# Shaping a minibinder against urease accessory protein UreE

An aspartate stood at the end of a leucine-rich strand, a negative charge beside an oily surface, with arginines close by. This was the site on our target, urease accessory protein UreE from Acetobacteraceae.

The target sequence: MLRAGMWPEGAREIDAVRLDFDHRHRRRILLKTEAGRDLLLDLAETARLADGDALVLAGGGLVRVIAADEDLLEIHAAPAILLRIAWHLGNRHLAVQFAGPALRIRADHVIAAMILGLGGQIHELRAPFDPESGAYAGAAPHSHDPGGFHDH

The starting design, a helical minibinder of 93 residues: MEEDLERLRRLHRRLYRLFYEVVAIEDDEEGDRLMREIRRIAREYARAYRRLRRKLRKAGYKPKNLPPEIRAIVDQAEKLAFMFGVEGAIWAQ

All structures and binding effects here were predicted by computer, and none was measured at the bench.

The binder's first helix lay against target Leu30 and Leu40, and its second faced target Arg27, Arg28 and that aspartate, Asp42. Its third helix and the following loop met the target's strands. Each trial began from the best design so far, the parent sequence.

## Methionine 35 to histidine

Changing methionine 35 to histidine, in the second helix, made the design rank worse. Methionine had rested against target Arg28, Leu40 and Asp42, whereas histidine only grazed Asp42. Binder Arg39 also lost its salt bridge to that aspartate, so little appeared to offset the losses.

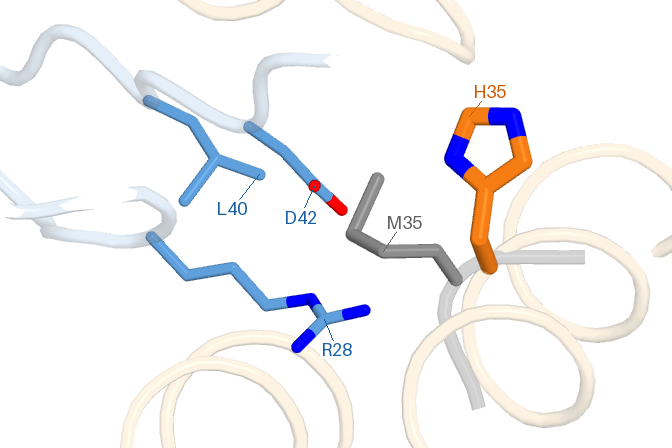
Methionine 35 (gray) to histidine (orange), with target Arg28, Leu40 and Asp42 in blue. Each close-up shows one of several predicted models, with close polar atoms joined by dashes; the text counts only contacts that most of the models share.

## Phenylalanine 19 to tryptophan

With phenylalanine 19 to tryptophan, in the first helix, the design ranked far worse. Phenylalanine had packed against target Leu40, but the larger ring hardly met Leu30 or Leu40. Binder Val22 and Phe84 picked up Leu40, while binder Tyr16 lost its hydrogen bond to target Asp38. The extra bulk probably fitted poorly.

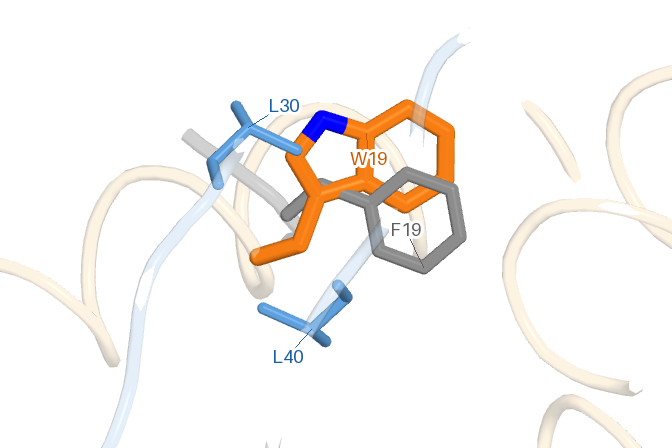
Phenylalanine 19 to tryptophan, beside target Leu30 and Leu40.

## Methionine 35 to histidine, arginine 51 to lysine

Pairing methionine 35 to histidine with arginine 51 to lysine ranked worse. Histidine hydrogen-bonded to target Asp42 this time, but methionine's broader packing and the salt bridge from binder Arg39 disappeared. Position 51, further along the second helix, had no lasting target contact with either side chain.

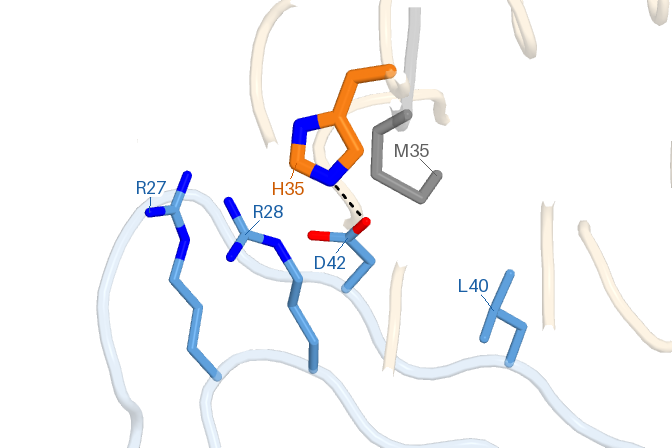
Methionine 35 to histidine, with target Arg27, Arg28, Leu40 and Asp42.

## Glycine 31 to lysine

Glycine 31 to lysine ranked far worse. The glycine, in the second helix, had just brushed target Arg28. A long, positive side chain might have crowded or repelled that arginine, but the complex could not be modelled reliably enough to tell.

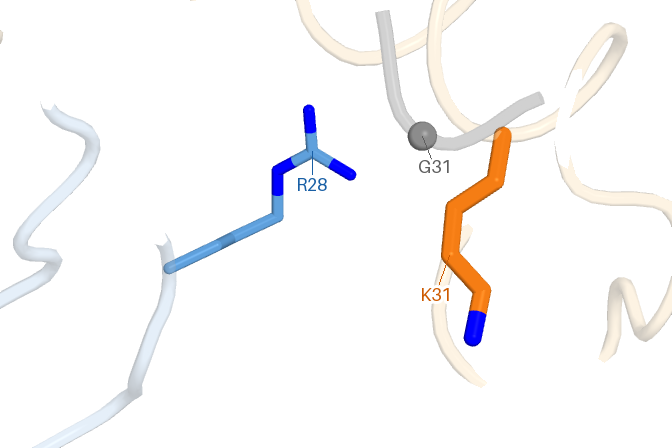
Glycine 31 to lysine, near target Arg28.

## Methionine 35 to lysine, phenylalanine 84 to tryptophan

The design carrying methionine 35 to lysine and phenylalanine 84 to tryptophan ranked far worse. One change put positive charge where methionine had met target Arg28, Leu40 and Asp42; the other enlarged a third-helix ring that had skimmed Leu40. No trustworthy arrangement emerged, and neither change could be singled out.

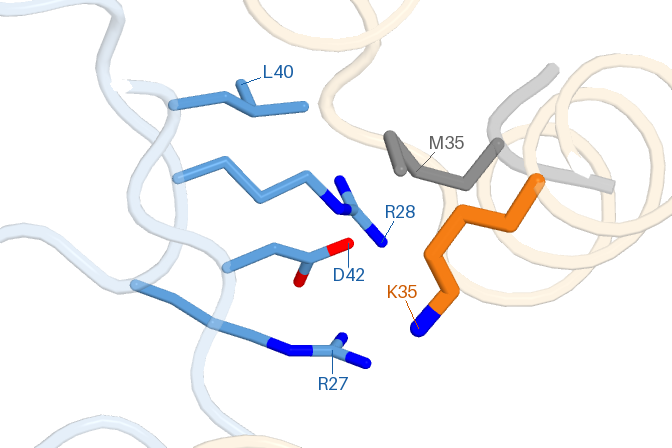
Methionine 35 to lysine, with target Arg27, Arg28, Leu40 and Asp42.

## Phenylalanine 19 to valine, glutamate 87 to aspartate

Together, phenylalanine 19 to valine and glutamate 87 to aspartate ranked better, and both entered the parent sequence. Valine nestled against target Leu30 as well as Leu40, and binder Phe84 gained packing on Leu40, although binder Met83 lost its own. In the binder's last loop, Glu87 had sat near the like charge of target Asp42, while the shorter aspartate made no stable contact. A closer fit, less repulsion or both could have been responsible.

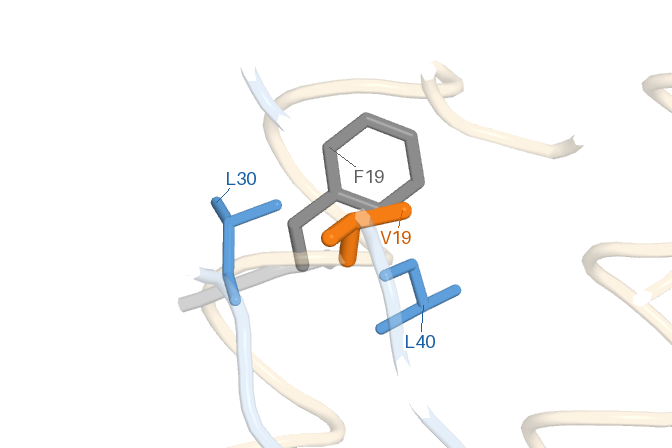
Phenylalanine 19 to valine, beside target Leu30 and Leu40.

## Methionine 83 to valine

Against the new parent sequence, methionine 83 to valine ranked worse. This third-helix methionine had touched target Leu30, Asp38 and Leu39, with its backbone hydrogen-bonded to that of Leu40. Valine touched Leu39 and Leu40 without that bond, and the binder shifted. The short, branched side chain apparently lacked the reach for Leu30.

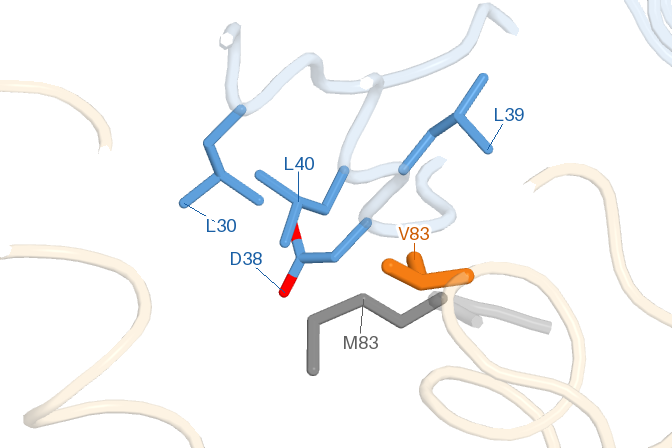
Methionine 83 to valine, with target Leu30, Asp38, Leu39 and Leu40.

## Valine 22 to glutamate, methionine 83 to valine

Combining valine 22 to glutamate with methionine 83 to valine also ranked worse. Binder Val83 kept the backbone bond to target Leu40 but lost Leu30 and Leu39, suggesting that the bond alone was not enough. In the first helix, Val22 had grazed target Arg28, and glutamate found no regular partner.

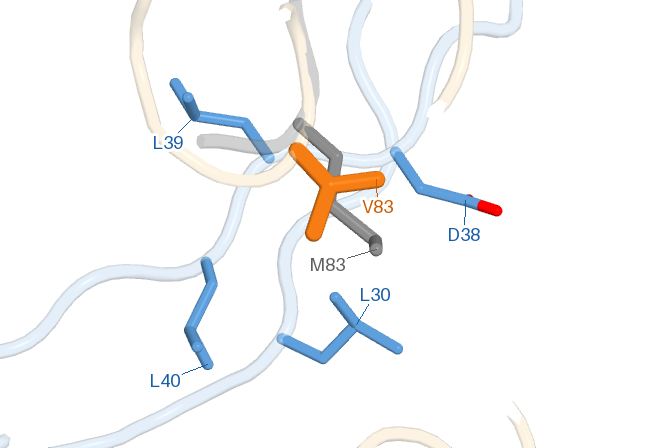
Methionine 83 to valine, beside target Leu30, Asp38, Leu39 and Leu40.

## Phenylalanine 82 to lysine

The design ranked far worse after changing phenylalanine 82 to lysine. The ring, on the third helix, had lain among target Asp15, Thr33, Arg37, Asp38, Leu39 and Leu57. Lysine retained only Arg37. A slender, charged chain was probably a poor match for this broad, partly hydrophobic pocket.

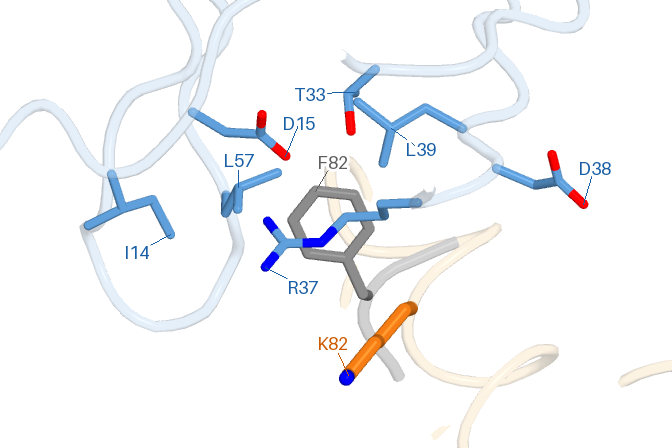
Phenylalanine 82 to lysine, with target Asp15, Thr33, Arg37, Asp38, Leu39 and Leu57.

## Phenylalanine 82 to glutamate, valine 86 to aspartate

Phenylalanine 82 to glutamate, made alongside valine 86 to aspartate, ranked far worse. Glutamate scarcely engaged the ring's pocket, and aspartate gave up the loop's packing against target Leu41. The binder moved, and its Gly85 lost a backbone hydrogen bond to target Ala58. Charged groups are costly to remove from water, which may have counted against both changes.

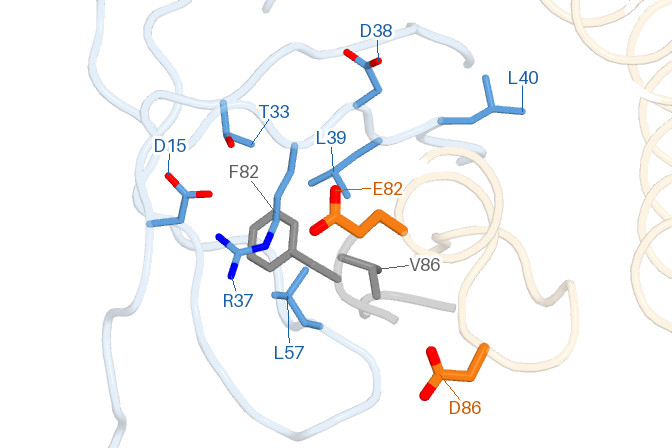
Phenylalanine 82 to glutamate and valine 86 to aspartate, with target Arg37, Asp38, Leu39 and Leu57.

## Phenylalanine 82 to leucine, glycine 85 to proline

With phenylalanine 82 to leucine and glycine 85 to proline, the design ranked worse. Leucine kept only target Arg37 and Leu57 of the ring's partners. Proline, which has no backbone amide hydrogen, traded the loop's bond to target Ala58 for packing against Leu41, and the binder shifted. Either loss could have mattered.

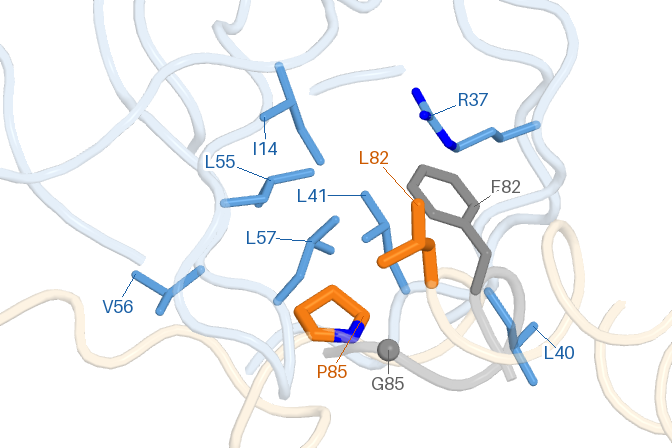
Phenylalanine 82 to leucine and glycine 85 to proline, with target Arg37, Leu41 and Leu57.

## Aspartate 27 to asparagine, phenylalanine 82 to isoleucine

The trial of aspartate 27 to asparagine with phenylalanine 82 to isoleucine ranked worse. Binder Asp27, in a loop, had lightly touched target Arg28, and asparagine held no persistent contact. Isoleucine reached only target Arg37, hinting that hydrophobic character could not replace the ring's breadth, though this change was not tested alone.

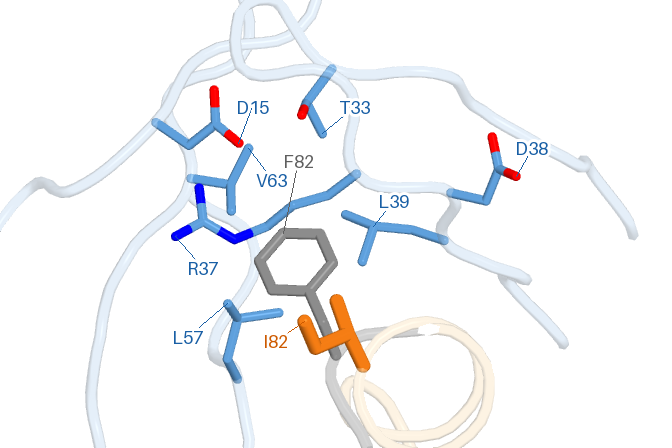
Phenylalanine 82 to isoleucine, with target Thr33, Arg37, Leu39, Leu57 and Val63.

## Methionine 83 to phenylalanine, glycine 85 to proline

Changing methionine 83 to phenylalanine and glycine 85 to proline left the design ranking far worse. The new ring kept target Leu30 and Asp38 but lost Leu39, while proline met target Asp42 instead of bonding to Ala58. The binder settled differently, and its Phe82 lost target Asp15 and Thr33, so the disturbance seemed to spread next door.

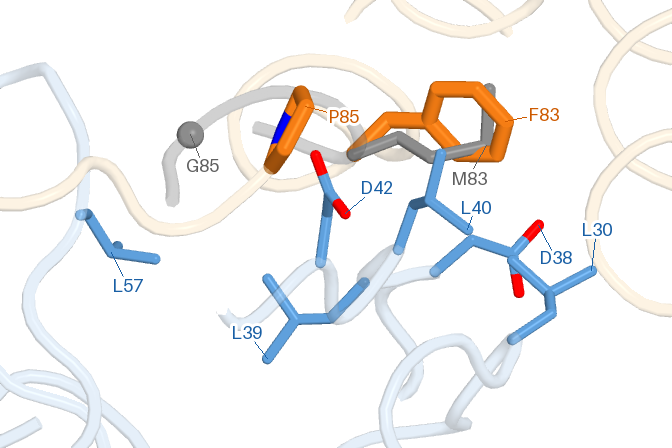
Methionine 83 to phenylalanine and glycine 85 to proline, with target Leu30, Asp38, Leu39 and Asp42.

## Arginine 51 to lysine

On its own, arginine 51 to lysine ranked about the same and was not kept. Both side chains were positive, and neither consistently reached the target.

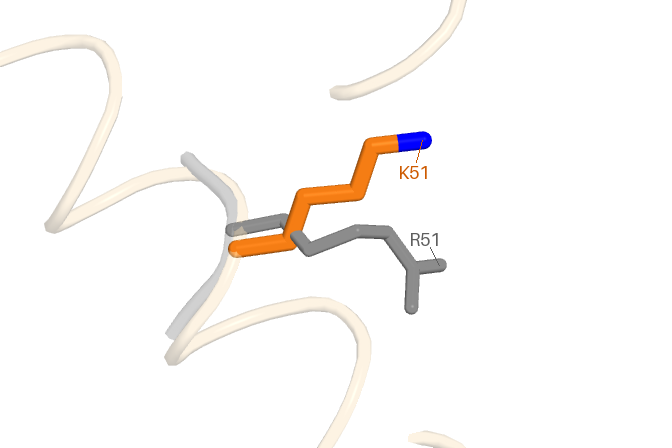
Arginine 51 to lysine, with no target residue near enough to draw.

## Methionine 35 to histidine

Methionine 35 to histidine now ranked better and joined the parent sequence. Histidine exchanged packing against target Arg28 and Leu40 for packing and a hydrogen bond with Asp42. Binder Arg39 again lost its salt bridge.

Why the reversal? The parent sequence now carried Val19 and Asp87, and its methionine no longer packed against target Asp42, so histidine may have had more to add. Yet the same hydrogen bond had appeared in a design that ranked worse, so the contacts offered only a partial explanation.

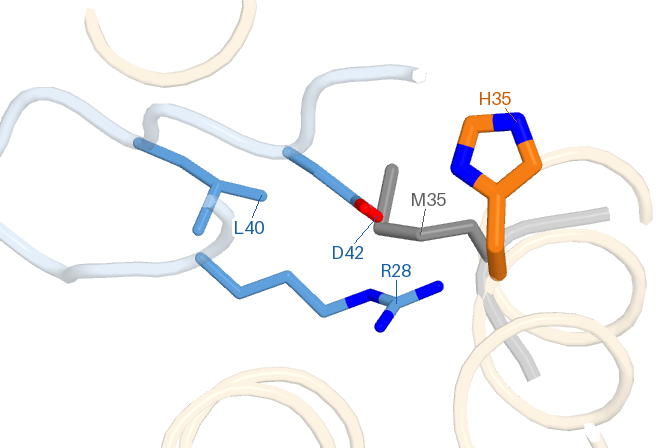
Methionine 35 to histidine, beside target Arg28, Leu40 and Asp42.

## Phenylalanine 82 to leucine

Tested alone, phenylalanine 82 to leucine ranked far worse. Leucine held target Arg37 and Leu57 but let go of Thr33, Asp38, Leu39 and Val63. This was the clearest sign that the pocket favored a broad, flat ring over a smaller hydrophobic group.

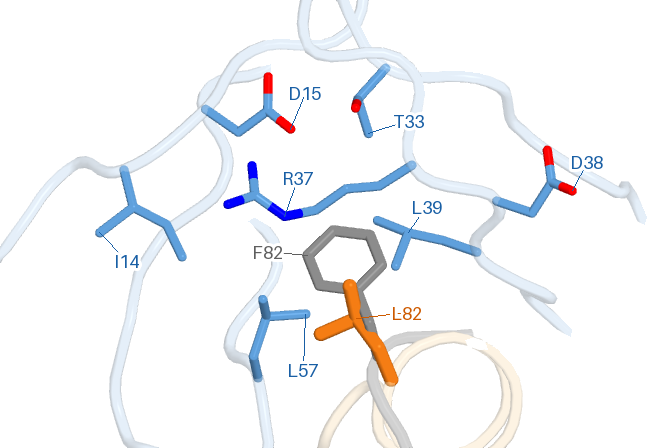
Phenylalanine 82 to leucine, with target Thr33, Arg37, Asp38, Leu39 and Leu57.

## Aspartate 28 to glutamate, methionine 83 to phenylalanine

The design with aspartate 28 to glutamate and methionine 83 to phenylalanine ranked far worse. Glutamate preserved the second helix's salt bridge to target Arg27, and phenylalanine kept methionine's contacts while adding packing against target Leu40. However, the binder shifted, and its Val23 came away from target Arg28 and Leu30. Both trials with a ring at 83 displaced the binder, suggesting excess bulk, although each included another change.

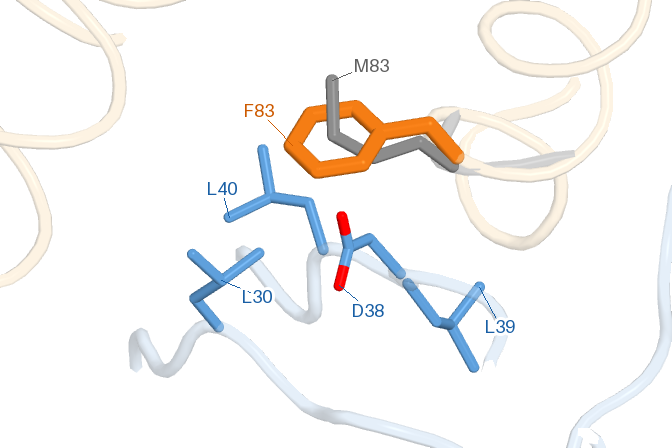
Methionine 83 to phenylalanine, with target Leu30, Asp38, Leu39 and Leu40.

## Tyrosine 20 to arginine, histidine 35 to methionine

Tyrosine 20 to arginine, together with histidine 35 to methionine, ranked worse. In the first helix, arginine lost tyrosine's packing against target Leu30. Methionine regained target Arg28 and Leu40, and binder Arg39 recovered its salt bridge, but histidine's bond to target Asp42 was gone. Since this undid an earlier gain, the arginine's share of the decline remained uncertain.

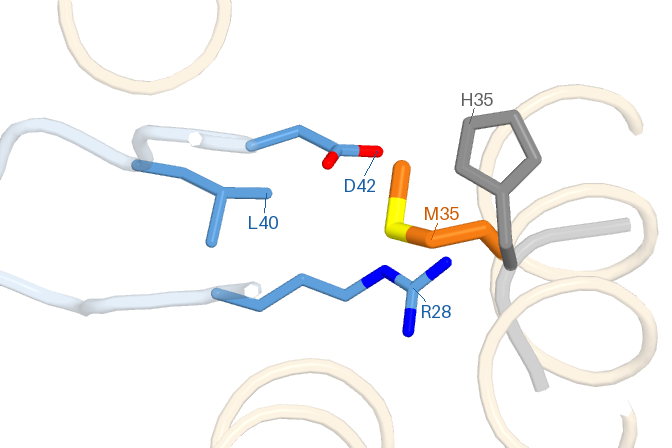
Histidine 35 to methionine, with target Arg28, Leu40 and Asp42.

## What this target wanted from a binder

The best design overall: MEEDLERLRRLHRRLYRLVYEVVAIEDDEEGDRLHREIRRIAREYARAYRRLRRKLRKAGYKPKNLPPEIRAIVDQAEKLAFMFGVDGAIWAQ

It carried phenylalanine 19 to valine, methionine 35 to histidine and glutamate 87 to aspartate. It ranked far better than the start, and its interface was predicted with confidence.

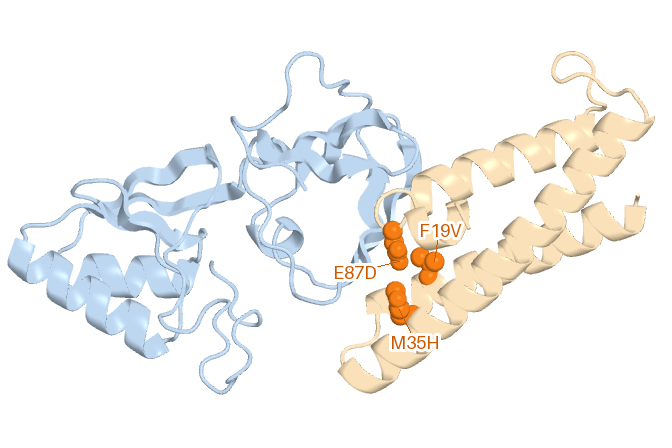
The final complex, with the target pale blue, the binder pale orange and the changed side chains as orange spheres.

Above all, the predictions favored phenylalanine at binder position 82, in the pocket formed by target Thr33, Arg37, Asp38, Leu39, Leu57 and Val63. Beside it they favored a long, flexible methionine at 83 and glycine at 85, with backbone bonds to target Leu40 and Ala58 respectively, and a hydrophobic valine at 86 against target Leu41.

On the binder's first helix, the preferred design covered target Leu30 with a compact Val19, Tyr20 and Val23, while Tyr16 hydrogen-bonded to target Asp38. On the second, binder Asp28 and Asp32 paired with the target's arginines. Histidine at 35 suited target Asp42, but was favored only once binder Val19 and the shorter acid Asp87 were present.

The predictions disfavored charged or smaller side chains at 82, valine at 83, tryptophan at 19 and lysine at 31. They also cautioned against a ring at 83, proline at 85 and charge at 86, although those appeared only alongside other changes.